An aspartate on a loop sits in the middle of this binding site, ringed by the loops of a nanobody. It belongs to the target, an Acinetobacter type I secretion C-terminal target domain-containing protein. All structures and binding effects here are predicted by computation, and none has been measured.

Target sequence: MEATVTDKVGNDQFNTKAGIDTVIYKVLDQADATGGNGHDTWNDFNSSVGDKVNIKALLQGQNVNQSNIDQFVSVKSDGKGNTVISIDRDGTGSKFGDKVELLTLKNTDVTLQDLIDHNQLLY

Starting nanobody: EVQLVESGGGLVQPGRSLTLSCAASGSIISDRLVGWYRQAPGKQRELVAAIRGDKINYADSVKGRFTISRDNAKNSIYLQMNSLRPEDTALYYCARLLGFNFTAGYWGQGTQVTVSS

This is the structural model for those sequences.
């Protein structure tokens, strides 16, 4: 069973339950560092392996691949058992500055490479 | 991408001990959630033990008999299995776990443990 959720403005909480779910980020505010999406929390990411975060729209216009994705995205532990995905929409450009926090995956222990390995970060 | 290789399985008599090893390559597991699962014939795969840093979790059925440990220099984890019982007979898998719901994202091939007189 698969579901798709499109993010909204503000700091949202996602509870997607069992199945494979995709959260899609769109540009809601072109000038904003998160595209107007704020900093969300996904409480039950990977209840089964396969949940996806789709940031293609936030990185539109950039030539992003595995060799340069780390210029645009960081995936780091918060030291509390969660994983935080941060984004810089133009990478080495200066329009957005440093990466900003986009999404916290609660109770999750993944690296950027883990997400790529499992096709769980769409860019 | 991490690769996991188990070793140390075999045939042992009830009451005896066995140590399983799991060597990881392709990425460092020292600060990651890793553990052991087992699958007996006709049963679902079940978590046996998991470790991340100093935090350890055991299945109730193995508490007090099994000990999970880590050797960061060898990028490896171990499962010391004491007081083995016939119901511990299973294919034992090393796994890289992706979260504290204990969902596994990477699996080894498994090593067979058979406890029989």
């Amino acid at each position: 069973m698969e579901a798709t959720v499109t993010d909204k403005v503000g700091n949202d909480q996602f509870n997607t339950k069992a199945g494979i779910d995709t959260v899609i980020y769109k540009v809601l505010d072109q000038a904003d560092a998160t595209g107007g999406n704020g900093h969300d929390t996904w409480n039950d990411f990977n209840s089964s392996v396969g949940d996806k975060v789709n940031i293609k729209a936030l990185l539109q216009g950039q030539n992003v691949n595995q060799s340069n994705i780390d210029q645009f995205v960081s995936v780091k532990s918060d030291g509390k058992g969660n994983t935080v995905i941060s984004i810089d929409r133009d990478g080495t450009g200066s329009k957005f500055g440093d990466k900003v926090e986009l999404l916290t995956l609660k109770n999750t222990d993944v690296t950027l490479q883990d997400l790529i390995d499992h096709n769980q970060l769409l860019y | 991408e991490v690769q996991l290789v188990e070793s140390g399985g075999g045939l042992v008599q009830p009451g005896r001990s066995l140590t399983l090893s799991c060597a990881a390559s392709g990425s460092i597991i020292s600060d990651r959630l890793v553990g052991w699962y087992r699958q007996a014939p006709g049963k679902q795969r079940e978590l046996v033990a998991a470790i991340r840093g100093d935090k350890i979790n055991y299945a109730d059925s193995v508490k007090g008999r099994f000990t999970i440990s880590r050797d960061n220099a060898k990028n490896s984890i171990y499962l010391q299995m004491n007081s083995l019982r016939p119901e511990d007979t299973a294919l034992y898998y090393c796994a890289r776990l992706l979260g504290f719901n204990f969902t596994a994202g990477y699996w080894g091939q498994g090593t067979q443990v058979t406890v029989s007189s």

Numbering is sequential along each chain, with no antibody scheme, so that aspartate is target D109. Each round makes a substitution in the parent sequence, the best nanobody so far.

Q: Binder L33, in CDR1, rests against target D109 and hydrogen-bonds to it through the backbone. Does L33R improve binding?

A: No, predicted binding is far worse, and no reliable complex emerges. Arginine complements aspartate in charge, but may be too long and polar for this spot.

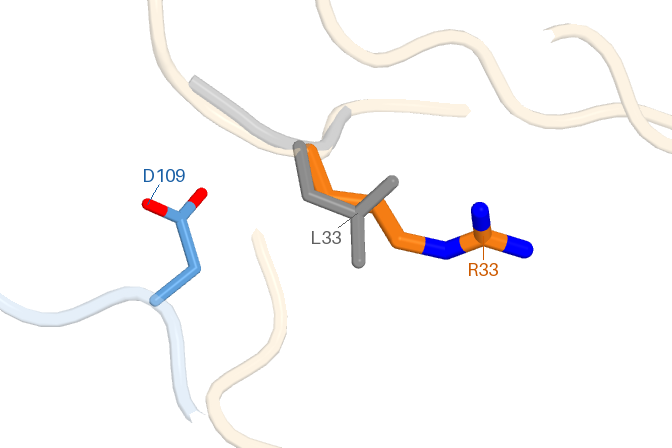
L33R overlaid on the parent's pose near target D109, with the old side chain gray, the new one orange and the target blue. Dashes in these pictures mark polar contacts in a single prediction; a bond that most other predictions lack is treated as absent in the text.

Q: How does L33F, replacing the same leucine beside target D109, affect complex formation?

A: Complex formation is predicted to be strongly disfavored. The nanobody cannot be placed with confidence. Phenylalanine is hydrophobic too, so size and shape probably matter.

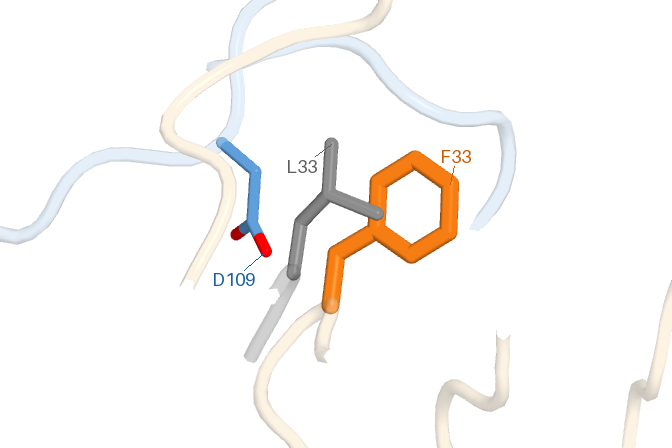
L33F beside target D109.

Q: Binder R52, in CDR2, lies against target D109 and forms a salt bridge with it. What is the verdict on R52Y?

A: Favorable: predicted binding is stronger, and R52Y joins the parent sequence. Y52 hydrogen-bonds to target S77 and touches G81 and D109, while binder R32 gains contact with target T111. With other arginines already pairing with D109, a ring that covers nearby surface may be worth more than another charge.

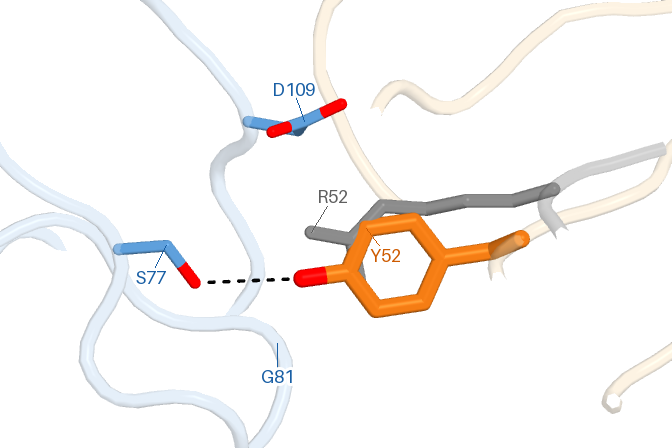
R52Y with target S77, G81 and D109.

Q: L33Y puts tyrosine in place of the leucine that touches target D109. Would you keep it or drop it?

A: Drop it; binding is expected to suffer badly. No dependable pose is found. As with phenylalanine, the ring may be too bulky.

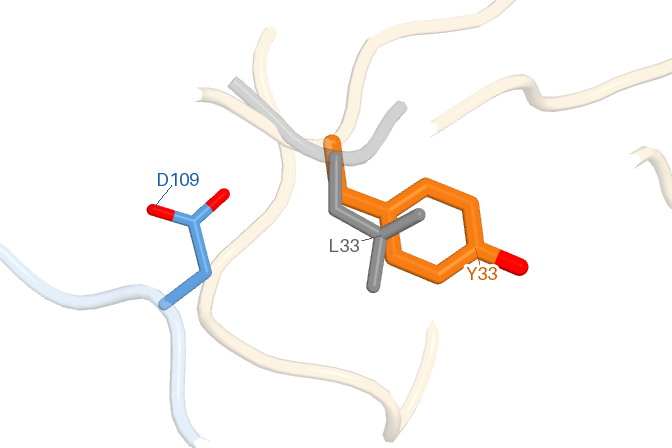
L33Y next to target D109.

Q: The backbone of binder G105, in CDR3, hydrogen-bonds to H118 on a target helix. Does G105N make the nanobody bind better?

A: No, modelled binding falls sharply, leaving the complex uncertain. There may be no room for a side chain, or the loop may need glycine's unusual backbone angles.

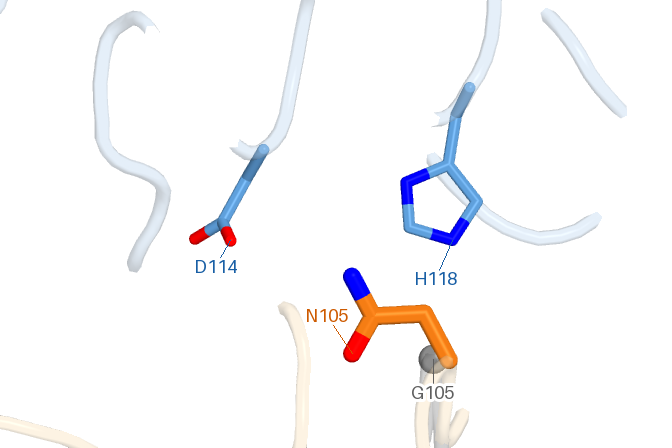
G105N laid onto the parent's pose, with target D114 and H118.

Q: Binder D31, in CDR1, only grazes target D109. What do you predict for complex formation with D31R?

A: It is computed to be much less favorable, with no convincing bound arrangement. So faint a contact does not explain the loss, though added positive charge beside binder R32 might disturb the loop.

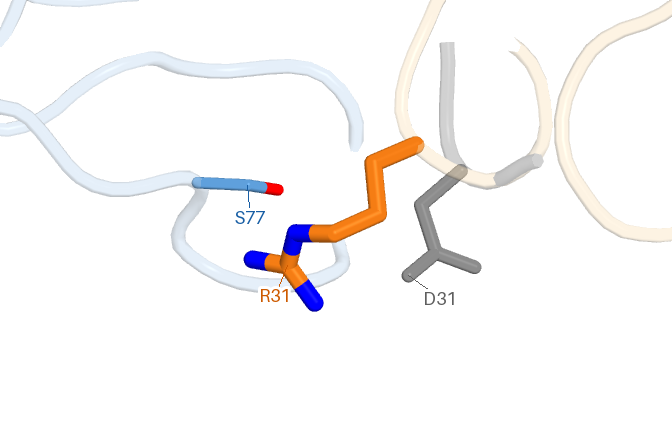
D31R overlaid on the parent's pose, with target S77.

Q: Binder G99, in CDR3, lightly brushes target N107, T108 and D109. What is the binding verdict on G99N?

A: Favorable: modelled binding strengthens, and the parent sequence becomes R52Y/G99N. N99 hydrogen-bonds to the backbone of target N46, and binder F100 gains contact with D109, although Y52 loses its bond to target S77. A small side chain here may help by reaching N46 and making the loop less flexible.

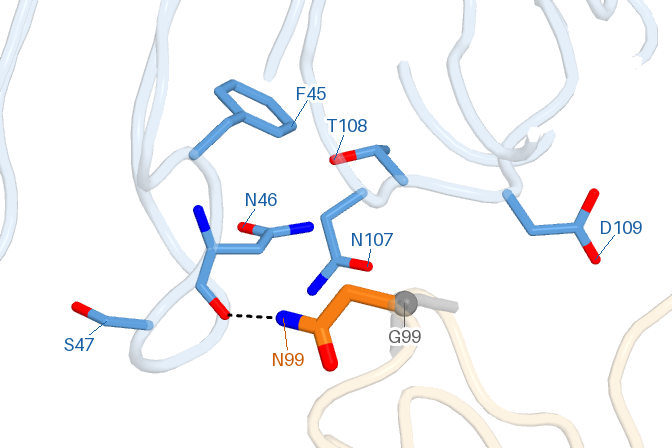
G99N among target F45 to S47 and N107 to D109.

Q: Binder I28, in CDR1, has no lasting contact with the target. Keep or drop I28D?

A: Either way; predicted binding hardly shifts, so the parent sequence stands. D28 makes no steady contact either, which probably explains the tolerance. Binder framework residue E1 loses its contact with the like-charged target D117, to no evident benefit.

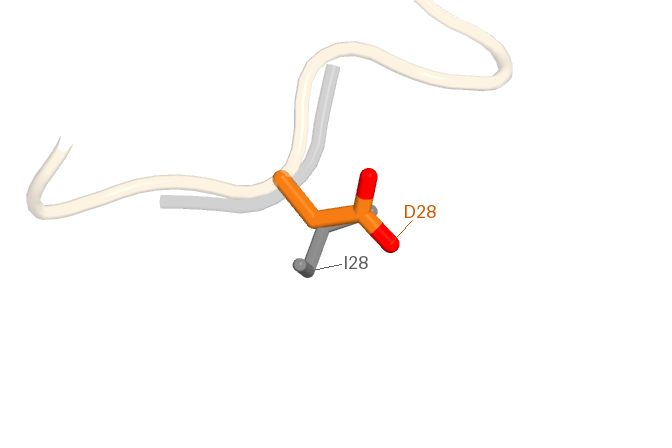
I28D, with no target residue near enough to draw.

Q: Binder T103, in CDR3, hydrogen-bonds to the backbone of target N46. Does T103N raise binding?

A: No, it is predicted to bind worse. N103 touches target S48 instead, and binder N99 also loses its bond to N46. Binder L98 gains contact with target S47 and D114, but that apparently cannot repay the lost hydrogen bonds.

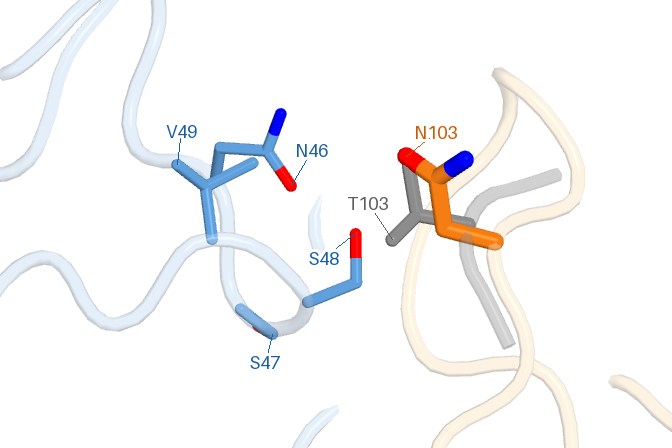
T103N beside target N46, S47, S48 and V49.

Q: What happens to complex formation when L33E replaces the leucine resting on target D109?

A: It is predicted to be heavily disfavored, and no trustworthy pose results. Glutamate may repel D109, but since positive and aromatic replacements also fare badly, losing leucine's compact, nonpolar fit is the likelier common cause.

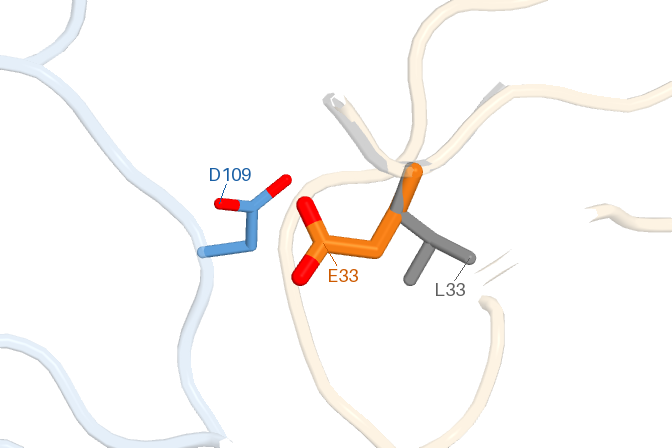
L33E superimposed on the parent's pose near target D109.

Q: Binder L98, in CDR3, sits against target V110 and shares a backbone-to-backbone hydrogen bond with D109. How would you judge L98R?

A: Unfavorable: computed binding is far weaker, and the nanobody's placement is uncertain. A long, charged side chain probably suits the nonpolar contact with V110 poorly.

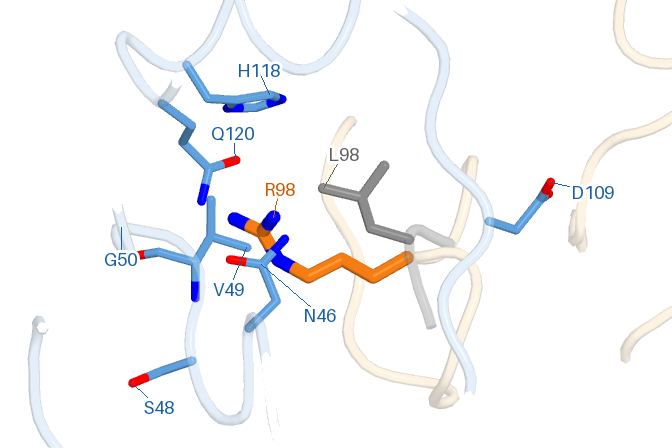
L98R laid onto the parent's pose, with target residues including N46, V49, D109 and H118.

Q: Binder N99 hydrogen-bonds to the backbone of target N46. Would you keep N99T?

A: Either way; expected binding is about the same, and N99 stays. T99 leans on N46 without the hydrogen bond, and binder F100 gains contact with target T108. This suggests that the advantage over glycine does not require that particular bond.

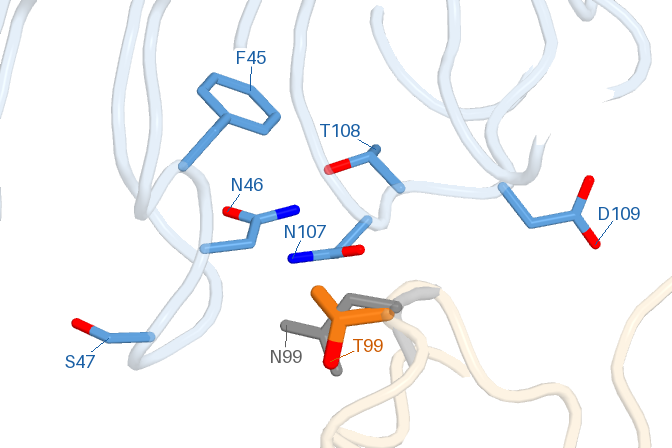
N99T among target F45 to S47 and N107 to D109.

Q: Binder R96, in CDR3, forms salt bridges with target D109 and D114. It also presses against D109 and hydrogen-bonds to its backbone. Does R96G bind better?

A: No, predicted binding drops steeply, with no credible complex. Glycine can supply none of those side-chain interactions, which likely anchor the nanobody to both the target's loop and its helix.

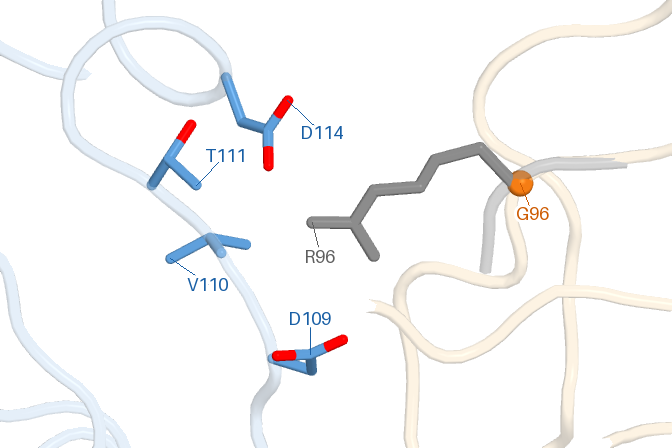
R96G overlaid on the parent's pose, with target D109, V110, T111 and D114.

Q: Binder R32, in CDR1, forms a salt bridge with target D109 and touches T111. Can you predict the effect of R32H on complex formation?

A: The model disfavors it. H32 touches and hydrogen-bonds to D109, but the salt bridge is gone. D109 also loses its salt bridge with binder R96 and its packing with L33. Shorter and mostly uncharged, histidine seems to loosen the whole cluster.

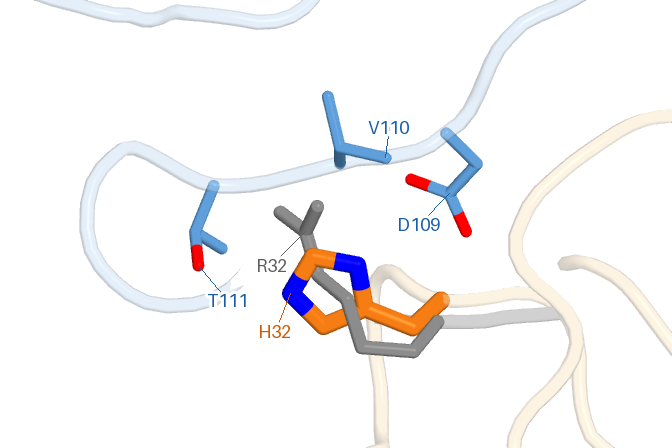
R32H with target D109, V110 and T111.

Q: Binder L98 touches target V110 and pairs its backbone with that of D109. What is the verdict on L98I?

A: Unfavorable: predicted binding is weaker. I98 keeps both interactions and also reaches target N46 and V49, but binder L33 stops packing against D109. Branching closer to the backbone may shift the fit, and added contacts need not mean a better interface.

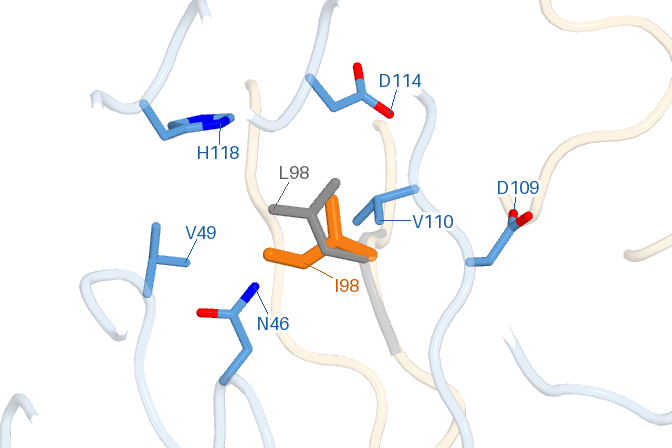
L98I with target residues including N46, V49, D109 and V110.

Q: In the R52Y/G99N parent sequence, the backbone of binder G105 still bonds to target H118. Keep or drop G105N in this setting?

A: Drop it; modelled binding suffers greatly, again without a reliable pose. The same result in both backgrounds supports a need for glycine's small size or flexibility.

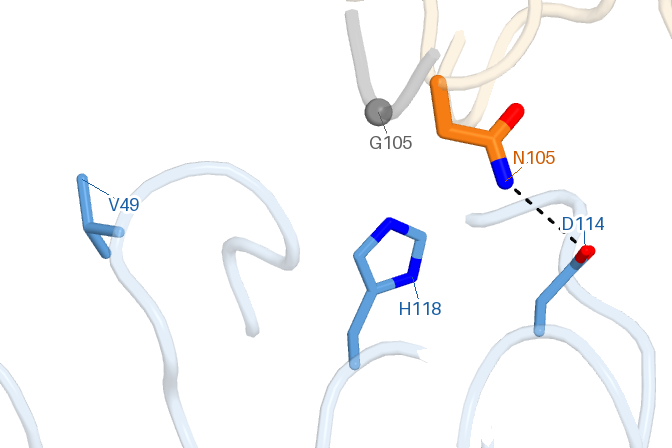
G105N near target V49, D114 and H118.

Q: Binder R32 pairs with the charge of target D109 and lies against T111. Does R32N improve binding?

A: No, it is expected to bind far worse, and no bound arrangement is well supported. Like histidine, asparagine lacks arginine's reach and steady positive charge, which this position appears to need.

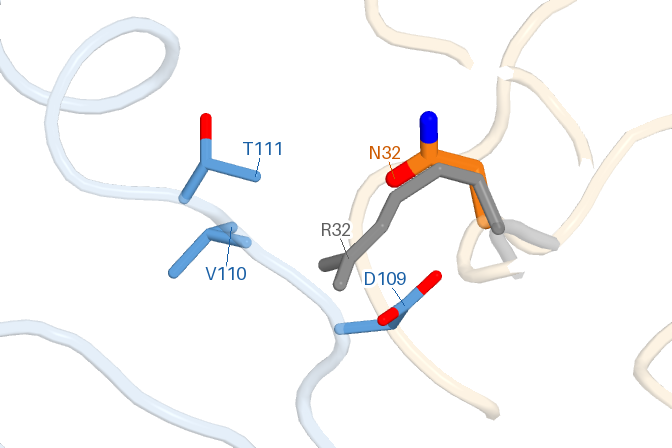
R32N superimposed on the parent's pose, with target D109, V110 and T111.

The best design in the series is R52Y/G99N. Its predicted binding ranks far above that of the start, and its interface is modelled with moderate confidence.

Final nanobody: EVQLVESGGGLVQPGRSLTLSCAASGSIISDRLVGWYRQAPGKQRELVAAIYGDKINYADSVKGRFTISRDNAKNSIYLQMNSLRPEDTALYYCARLLNFNFTAGYWGQGTQVTVSS

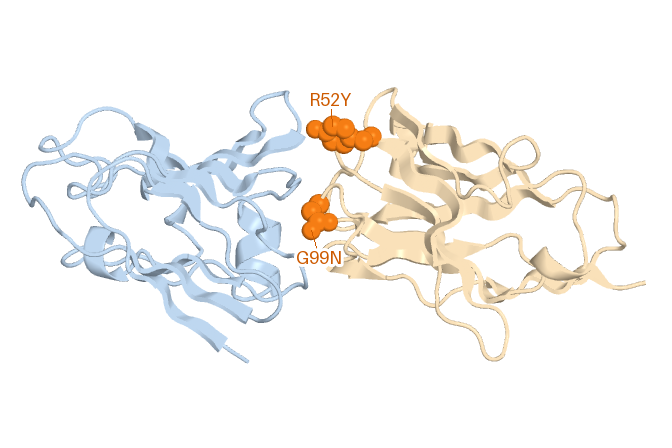
The whole final complex, with the target pale blue, the binder pale orange and the side chains of Y52 and N99 as orange spheres.

The predictions favor a binder built around target D109. Arginines at binder positions 32 and 96 pair with its charge, and R96 also reaches target D114. Leucines at 33 and 98 supply close packing while their backbones hydrogen-bond to D109. Binder F100, at target G81 and N107, and Y106, along target D114, D117 and H118, extend the interface, though neither is varied here.

Toward target N46, the predictions favor threonine at binder position 103 and a small polar residue, asparagine or threonine, at 99. They prefer tyrosine to arginine at 52, although Y52 has no steady contact in the final model. They argue against charged or aromatic residues at 33, arginine or isoleucine at 98, asparagine in place of T103 or G105, and shortening R32 or R96. Acidic as the site is, positive charge needs precise placement: a new arginine at 31, 33 or 98 sharply weakens predicted binding.